# Nanobody design against a Hymenobacter STAS/SEC14 domain-containing protein

An aspartate lying next to an arginine on one of the target's strands is the most distinctive residue of this site, which also includes helices and loops. The target is a STAS/SEC14 domain-containing protein from Hymenobacter, possibly one domain of it. All structures and binding effects here are model predictions, and experiments might disagree.

Target: MNLLLLQDTPIVSVYFDTKNNWLFSDWRGNLSLAQVQAGCLTIAQCFLERTYPRILNNNTDLTGMSPSAPPWLARDYLPHLGLAGIEYLAWVCAPSLLLKHLTGEAVRQLRAPTVATFDHLADAYAWLQNANVTHPGDMLPHRTPAQQAELNRRIAQLSDELQHYDQIAGRSLH

Starting nanobody: QVQLVESGGGLVQAEGSLRLSCLVSGDTFNDWFIGWYRQAPGKQREFVARISYDGSITYADSVRGRFTISKDNSKKTLYLQMGSLQPEDTAVYYCRLRSLDSYWGQGTQVTVSS

The two are predicted to dock like this:
């Protein structure tokens, strides 16, 4: 991969792979649900600006994550990635049997995007290289104005929820 | 094959400084990432700092402003300049080169006394 840094936060770094034309998200730490949601917002700001048919999501450096995160992702985040033009998501799992199980259950019902889970980054990379995207290298958004407006609304809702959560909790995101 | 060898660890007083080095042997030095991780007794290994392929630098919040990562491509050496050291920085520090495979050094002990 030839990685160009797009966004950098304490919990996730988001890169554009200029060799493969996909987003690479690299997560770290022991994350609460709110921190997972904040990281998802960071990634979303990248695909609000530009269409990315493929995402490589790496969790191998996570030391923990809320068991509430996989069901939340499947219910409230992943279904909207198809609206953003994401076709394939390669999900490299954290080294946790519980999280692998919860992630597998959460994505089983998902119709779009296509999500595959992996234990190893190399397997995810190979799978994602062989994915048959509809418009490889096409930089024009496939979104209609209505789709763009709905995507913008969903991201704004997430942002508002995180602001409200921070006010109620009265704590830093540790 | 790729091998990483850390050096420069030791015992230092609080508020002191250390410079860690990581010599990379093999044909791969500039890959996806090269960086530093640490593991304190009884804790999981945590990220400290890294340099990405494009030269971008990322720090953990706990070390931002106190630690500086750098590299010398001609010497195939990664550095970590550690300043304002605290007892909480006591750990084994590991060098890591990331590609499709992950390469780790054996680690160097840093101990910060109060």
């Amino acid at each position: 991969m030839n990685l160009l840094l797009l966004q950098d936060t304490p919990i996730v770094s988001v890169y554009f792979d200029t060799k493969n034309n996909w987003l690479f998200s690299d997560w770290r730490g022991n994350l609460s649900l709110a921190q997972v949601q904040a990281g998802c917002l960071t990634i979303a700001q990248c695909f609000l600006e530009r269409t990315y048919p493929r995402i490589l999501n790496n969790n191998t450096d996570l030391t923990g994550m809320s068991p509430s995160a996989p069901p939340w992702l499947a219910r409230d985040y992943l279904p909207h990635l198809g609206l953003a033009g994401i076709e394939y998501l390669a999900w490299v799992c954290a080294p946790s049997l519980l999280l692998k199980h919860l992630t597998g259950e959460a994505v089983r019902q998902l119709r779009a995007p296509t999500v595959a889970t992996f234990d190893h980054l190399a397997d995810a990379y190979a799978w994602l290289q062989n994915a048959n995207v509809t418009h490889p290298g096409d930089m024009l958004p496939h979104r209609t104005p209505a789709q763009q407006a709905e995507l913008n609304r969903r991201i704004a809702q997430l942002s508002d929820e995180l602001q409200h959560y921070d006010q109620i909790a009265g704590r830093s995101l540790h | 094959q790729v091998q990483l060898v850390e050096s420069g660890g030791g015992l230092v007083q609080a508020e002191g400084s250390l410079r860690l080095s990581c010599l990379v042997s093999g044909d791969t030095f500039n890959d996806w990432f090269i960086g530093w991780y640490r593991q304190a007794p009884g804790k999981q290994r945590e990220f400290v700092a890294r340099i990405s392929y494009d030269g971008s630098i990322t720090y953990a919040d706990s070390v931002r402003g106190r630690f500086t990562i750098s590299k010398d491509n001609s010497k195939k050496t990664l550095y970590l300049q550690m300043g304002s050291l605290q007892p909480e920085d006591t750990a084994v520090y590991y060098c890591r080169l990331r590609s499709l495979d992950s390469y780790w050094g054996q680690g160097t002990q840093v101990t910060v006394s109060s």

Numbering is sequential along each chain. The target's aspartate, D26, forms a salt bridge with binder R50. Binder W32 and L100 cover a hydrophobic patch, while framework Y37 and CDR3 R96 hold target D61. Substitutions are always in the binder, and each variant is built on and compared with the incumbent, the best design so far.

Variant 1. S52D replaces a CDR2 serine that hydrogen-bonds to target Y15, and R98Q a CDR3 arginine that hydrogen-bonds to target T60. The variant behaves as a compromised binder in the prediction. No reliable pose emerges, and the two effects cannot be separated.

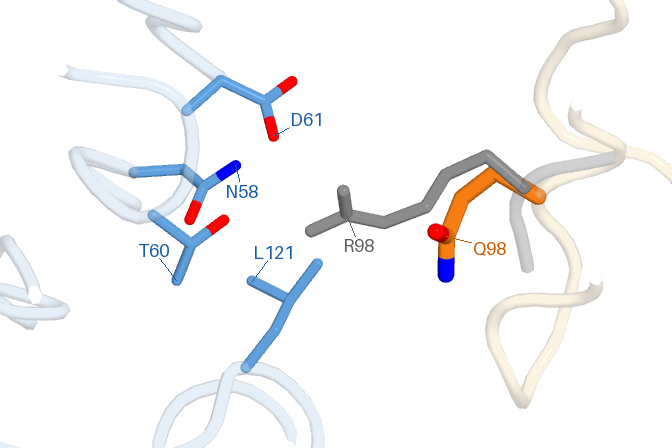
R98Q laid onto the incumbent's pose near target N58, T60, D61 and L121, with the old side chain gray, the new one orange and target residues blue. These views use one predicted model apiece and draw its polar contacts as dashes; the text goes by what most predictions agree on, which may be fewer bonds.

Variant 2. R50L changes the CDR2 arginine that pairs with target D26 and hydrogen-bonds to S13 and Y15, despite the like charge of R28 nearby. R98L changes the partner of target T60. With both, the binder is expected to bind less tightly. Its placement is uncertain, but leucine side chains can make none of those polar bonds, a plausible cost.

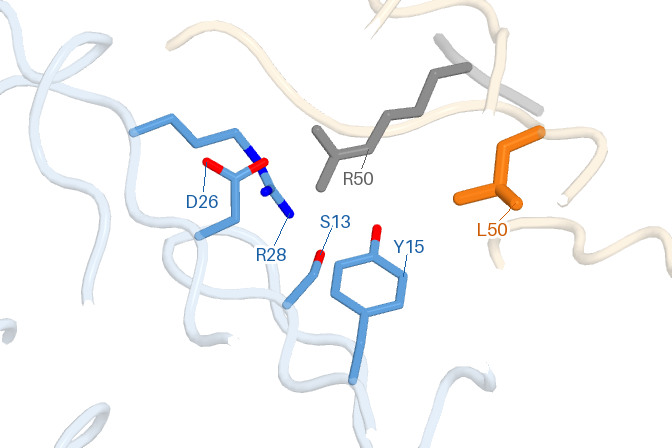
R50L beside target S13, Y15, D26 and R28.

Variant 3. R98T alone shortens the side chain that reaches target T60. Due to this substitution, the predicted interaction is undermined. No dependable pose results, and threonine may be too short to stand in for arginine in this design.

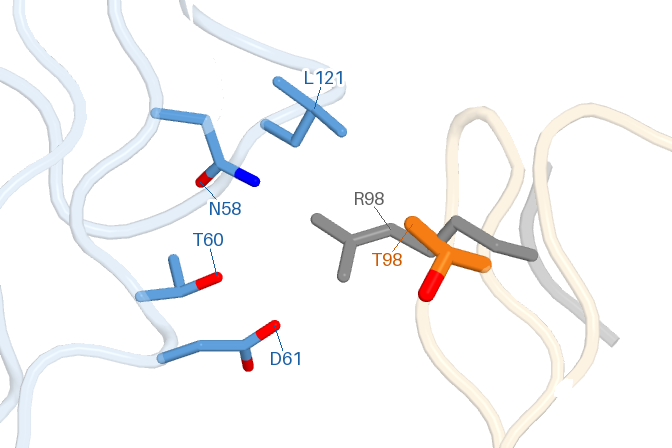
R98T near target N58, T60, D61 and L121.

Variant 4. Y53F removes the hydroxyl from a CDR2 ring resting against target N2. The predicted verdict is a loss. The binder has no clear placement, and since the tyrosine made no evident hydrogen bond, the contacts do not explain why.

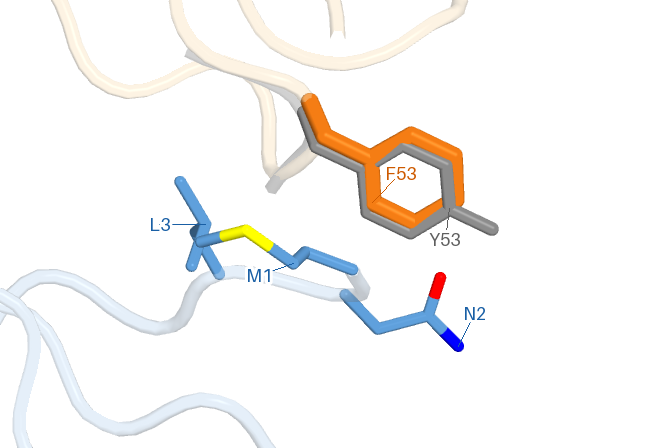
Y53F beside target M1, N2 and L3.

Variant 5. D54T replaces a CDR2 aspartate that lies against target L4 and hydrogen-bonds to the backbone of L5. Versus the incumbent, this variant is predicted to be the weaker binder. The pose is unresolved, though short, branched threonine may fail to reproduce the backbone bond.

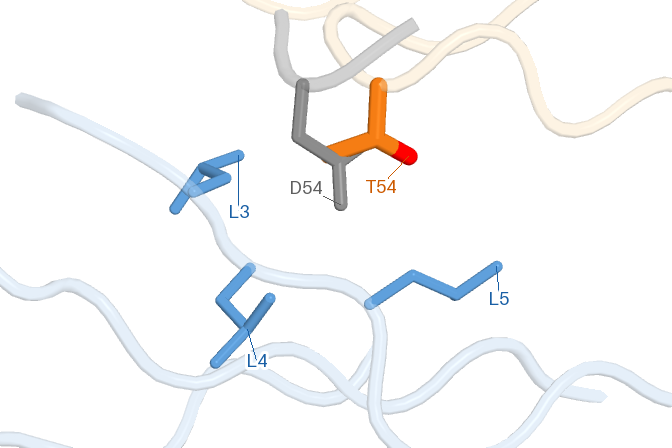
D54T beside target L3, L4 and L5.

Variant 6. Y53F, at the contact with target N2, is paired with L100V, which trims a CDR3 leucine lying on the target's helical A122 and Y125. The variant is predicted to be a poorer binder. It lacks a convincing pose, as Y53F alone did, so valine's own effect is unknown.

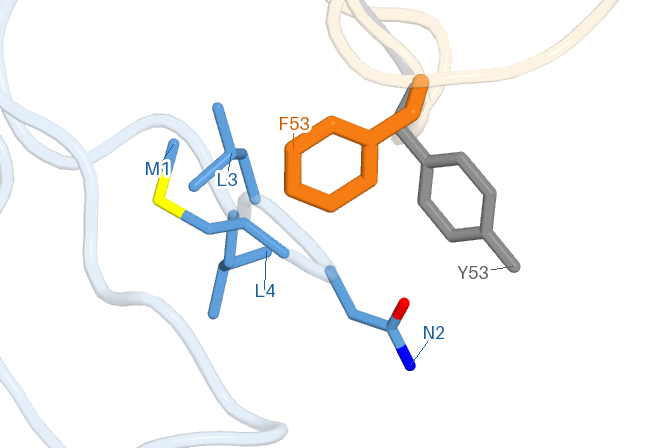
Y53F laid onto the incumbent's pose near target M1, N2, L3 and L4.

Variant 7. F33W enlarges a CDR1 ring that grazes target L3, F24 and D26. S52G removes the hydroxyl bonded to target Y15, and D54T alters the partner of the L5 backbone. With all three, weaker binding is expected. No pose is trustworthy, and D54T, already unfavorable alone, could be reason enough.

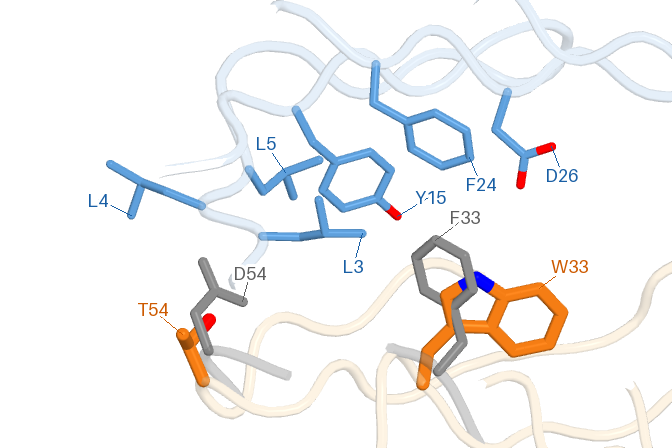
D54T and F33W laid onto the incumbent's pose near target L3, L4, L5, Y15, F24 and D26.

Variant 8. S52D, Y53N and D54R change consecutive CDR2 residues that meet target Y15, N2 and L4–L5, respectively. Due to these substitutions, the predicted interaction is greatly reinforced, and the variant becomes the incumbent. Binder D52 and N53 make only light contact, while R54 lies along target L3 and L4 and hydrogen-bonds to N2 and the L3 backbone. Binder R98 gains salt bridges to target D26 and D61, although W32 loses target L3 and R50 its bond to S13. The new polar contacts may help, but no single substitution can be credited.

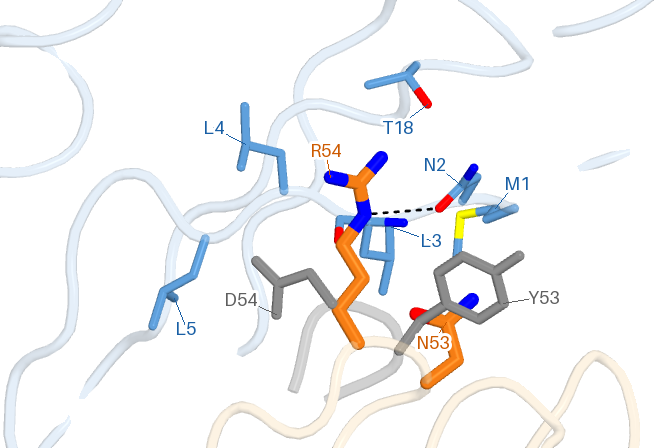
D54R and Y53N near target M1, N2, L3, L4, L5 and T18.

Variant 9. N53M replaces an asparagine that brushes target M1, N2 and L3, and S56G a CDR2 serine lying against target L5. The computed verdict is a large loss. No firm pose remains to explain it, though glycine may loosen the loop or methionine may crowd it.

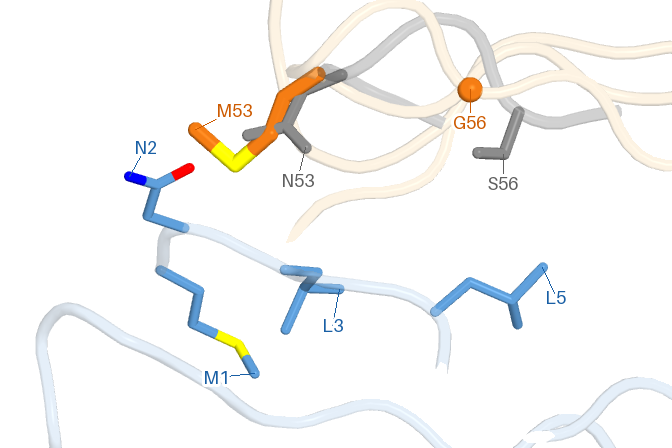
N53M and S56G near target M1, N2, L3 and L5.

Variant 10. R54K keeps the positive charge at the contact with target N2, L3 and L4. Versus the incumbent, this variant is predicted to bind more weakly. Lysine retains only the hydrogen bond to N2, suggesting that arginine's broad guanidinium group supplies contacts that charge alone cannot.

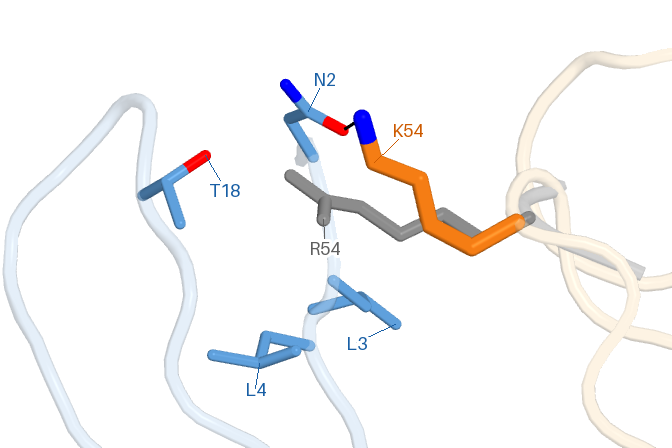
R54K near target N2, L3, L4 and T18.

Variant 11. R50L replaces the arginine bonded to target Y15 and D26, and R98H the one now bridging target D26 and D61. The variant behaves as a severely compromised binder in the prediction. Its pose is undetermined, and leaving D26 without either positive partner is a likely cause.

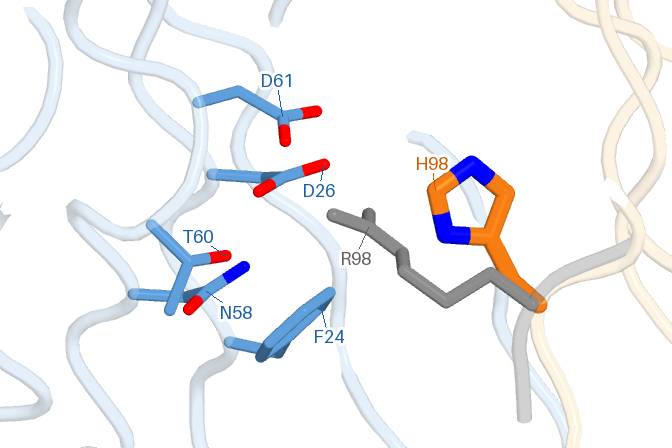
R98H laid onto the incumbent's pose near target F24, D26, N58, T60 and D61.

Variant 12. R54D restores the starting aspartate in place of the arginine touching target N2, L3 and L4. With R54D, the binder is expected to bind more tightly, and this design takes over as incumbent. Binder D54 again hydrogen-bonds to the target's L5 backbone, which may seat the loop better. Binder W32 gains packing on target L3 and Y15 and a hydrogen bond to Y15, while F33 loses its packing on L3, Y15 and F24. The predicted advance over the start therefore needs only S52D and Y53N.

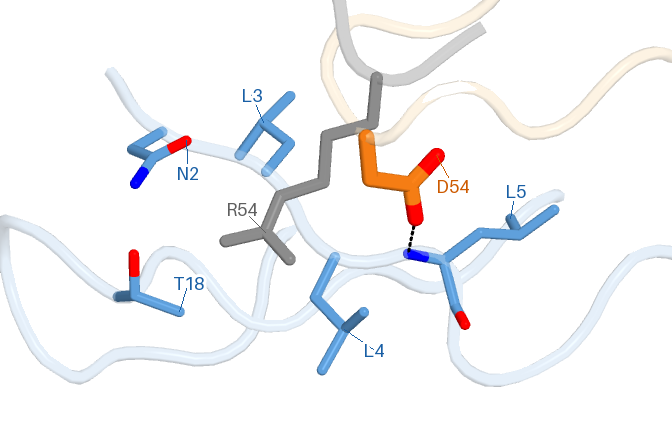
R54D near target N2, L3, L4, L5 and T18.

Variant 13. S56Y enlarges a serine that now only skims target L5, and R98Q replaces an arginine once more hydrogen-bonded to target T60. Due to the pair, the modelled interaction is reinforced, and both carry forward. Binder Y56 lies across target L5 and D8 and hydrogen-bonds to D8, while Q98 just reaches N58. The pose shifts, with binder F33 regaining target L3, Y15 and F24 as W32 leaves the latter two. The tyrosine is a plausible but unproven source of the gain. S52D and R98Q, unfavorable together in variant 1, now coexist, so context evidently matters.

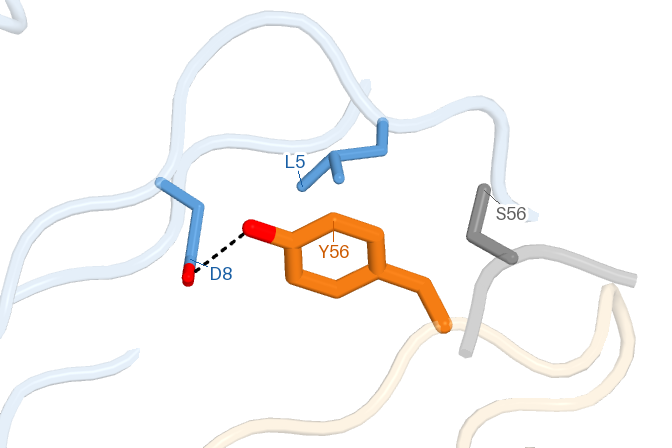
S56Y beside target L5 and D8.

Variant 14. Y56H changes the ring on target L5 and D8, and L100S the leucine on target A122 and Y125. The predicted verdict is a heavy loss. Histidine keeps the packing but not the hydrogen bond, and serine scarcely reaches the helix. Either deficit could outweigh the contacts gained by binder W32, R50 and N53.

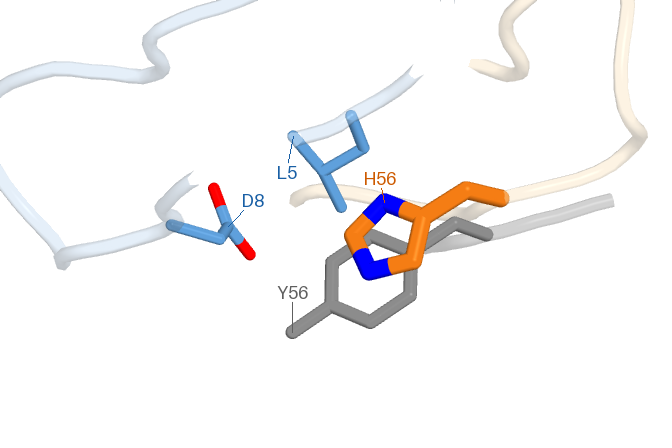
Y56H beside target L5 and D8.

Variant 15. D54E lengthens an aspartate now just grazing target L3, Y56F removes the hydroxyl bonded to target D8, and R96K swaps the arginine paired with target D61. Versus the incumbent, this variant is expected to be much the weaker binder. Binder K96 keeps the salt bridge and E54 brushes target N2 and L3, but F56 holds only L5. Losing target D8 is the clearest suspect, although it is not tested alone.

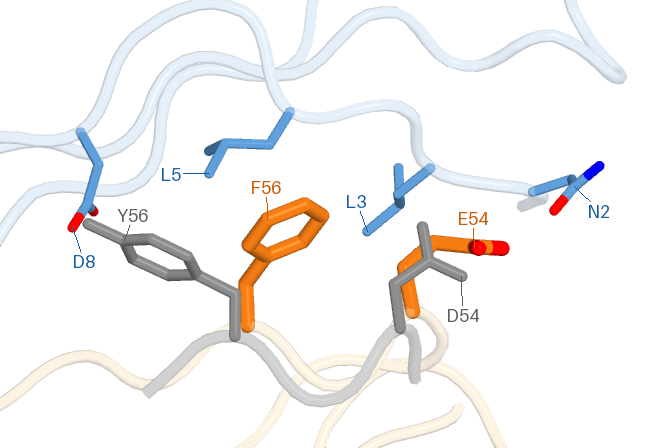
Y56F and D54E near target N2, L3, L5 and D8.

Variant 16. W32Y shrinks the CDR1 ring covering target M1, L3 and L121. D52S replaces an aspartate now packed against and hydrogen-bonded to target Y15, and Y56R the ring on L5 and D8. The variant is predicted to be a far poorer binder. It has no credible pose, perhaps because three fitted contacts change at once.

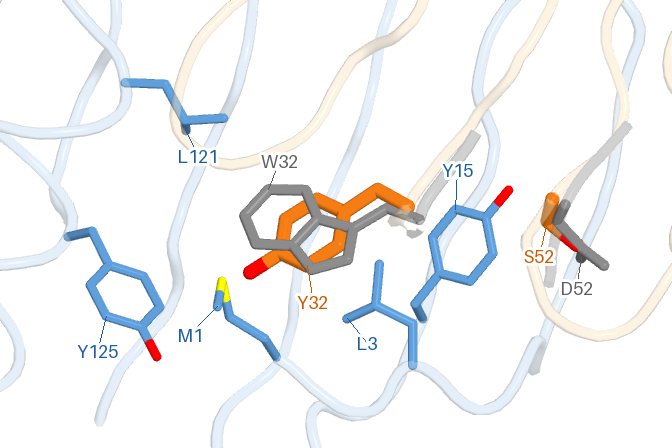
W32Y and D52S near target M1, L3, Y15, L121 and Y125.

The best design overall is variant 13, carrying S52D, Y53N, S56Y and R98Q. It has a confidently modelled interface and is predicted to bind far better than the start.

Final nanobody: QVQLVESGGGLVQAEGSLRLSCLVSGDTFNDWFIGWYRQAPGKQREFVARIDNDGYITYADSVRGRFTISKDNSKKTLYLQMGSLQPEDTAVYYCRLQSLDSYWGQGTQVTVSS

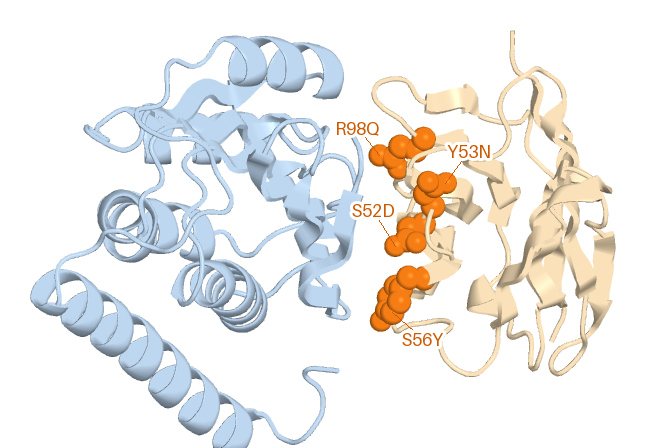
The final complex, with the target pale blue, the binder pale orange and side chains that differ from the start as orange spheres.

Against this target, the predictions favor hydrophobic cover combined with well-placed polar groups. Binder W32 covers target M1, L3 and L121, F33 meets L3, Y15 and F24, and L100 lies on A122 and Y125. Binder R50 supplies positive charge for target D26, as R96 does for target D61 with help from Y37. In the framework, binder Q44, F47 and D61 rest on target T63, R28 and P10, respectively.

In CDR2, the favored combination is D52 against target Y15, a small polar N53, aspartate at 54, and a tyrosine at 56 that offers a ring to target L5 and a hydroxyl to D8. Position 98 accepts glutamine in that setting. The predictions discourage Y53F, threonine or lysine at 54, and stripping the positive charges around target D26. Losing the hydroxyl at 56 or shrinking W32 or L100 also looks unfavorable, though that evidence comes only from combined substitutions.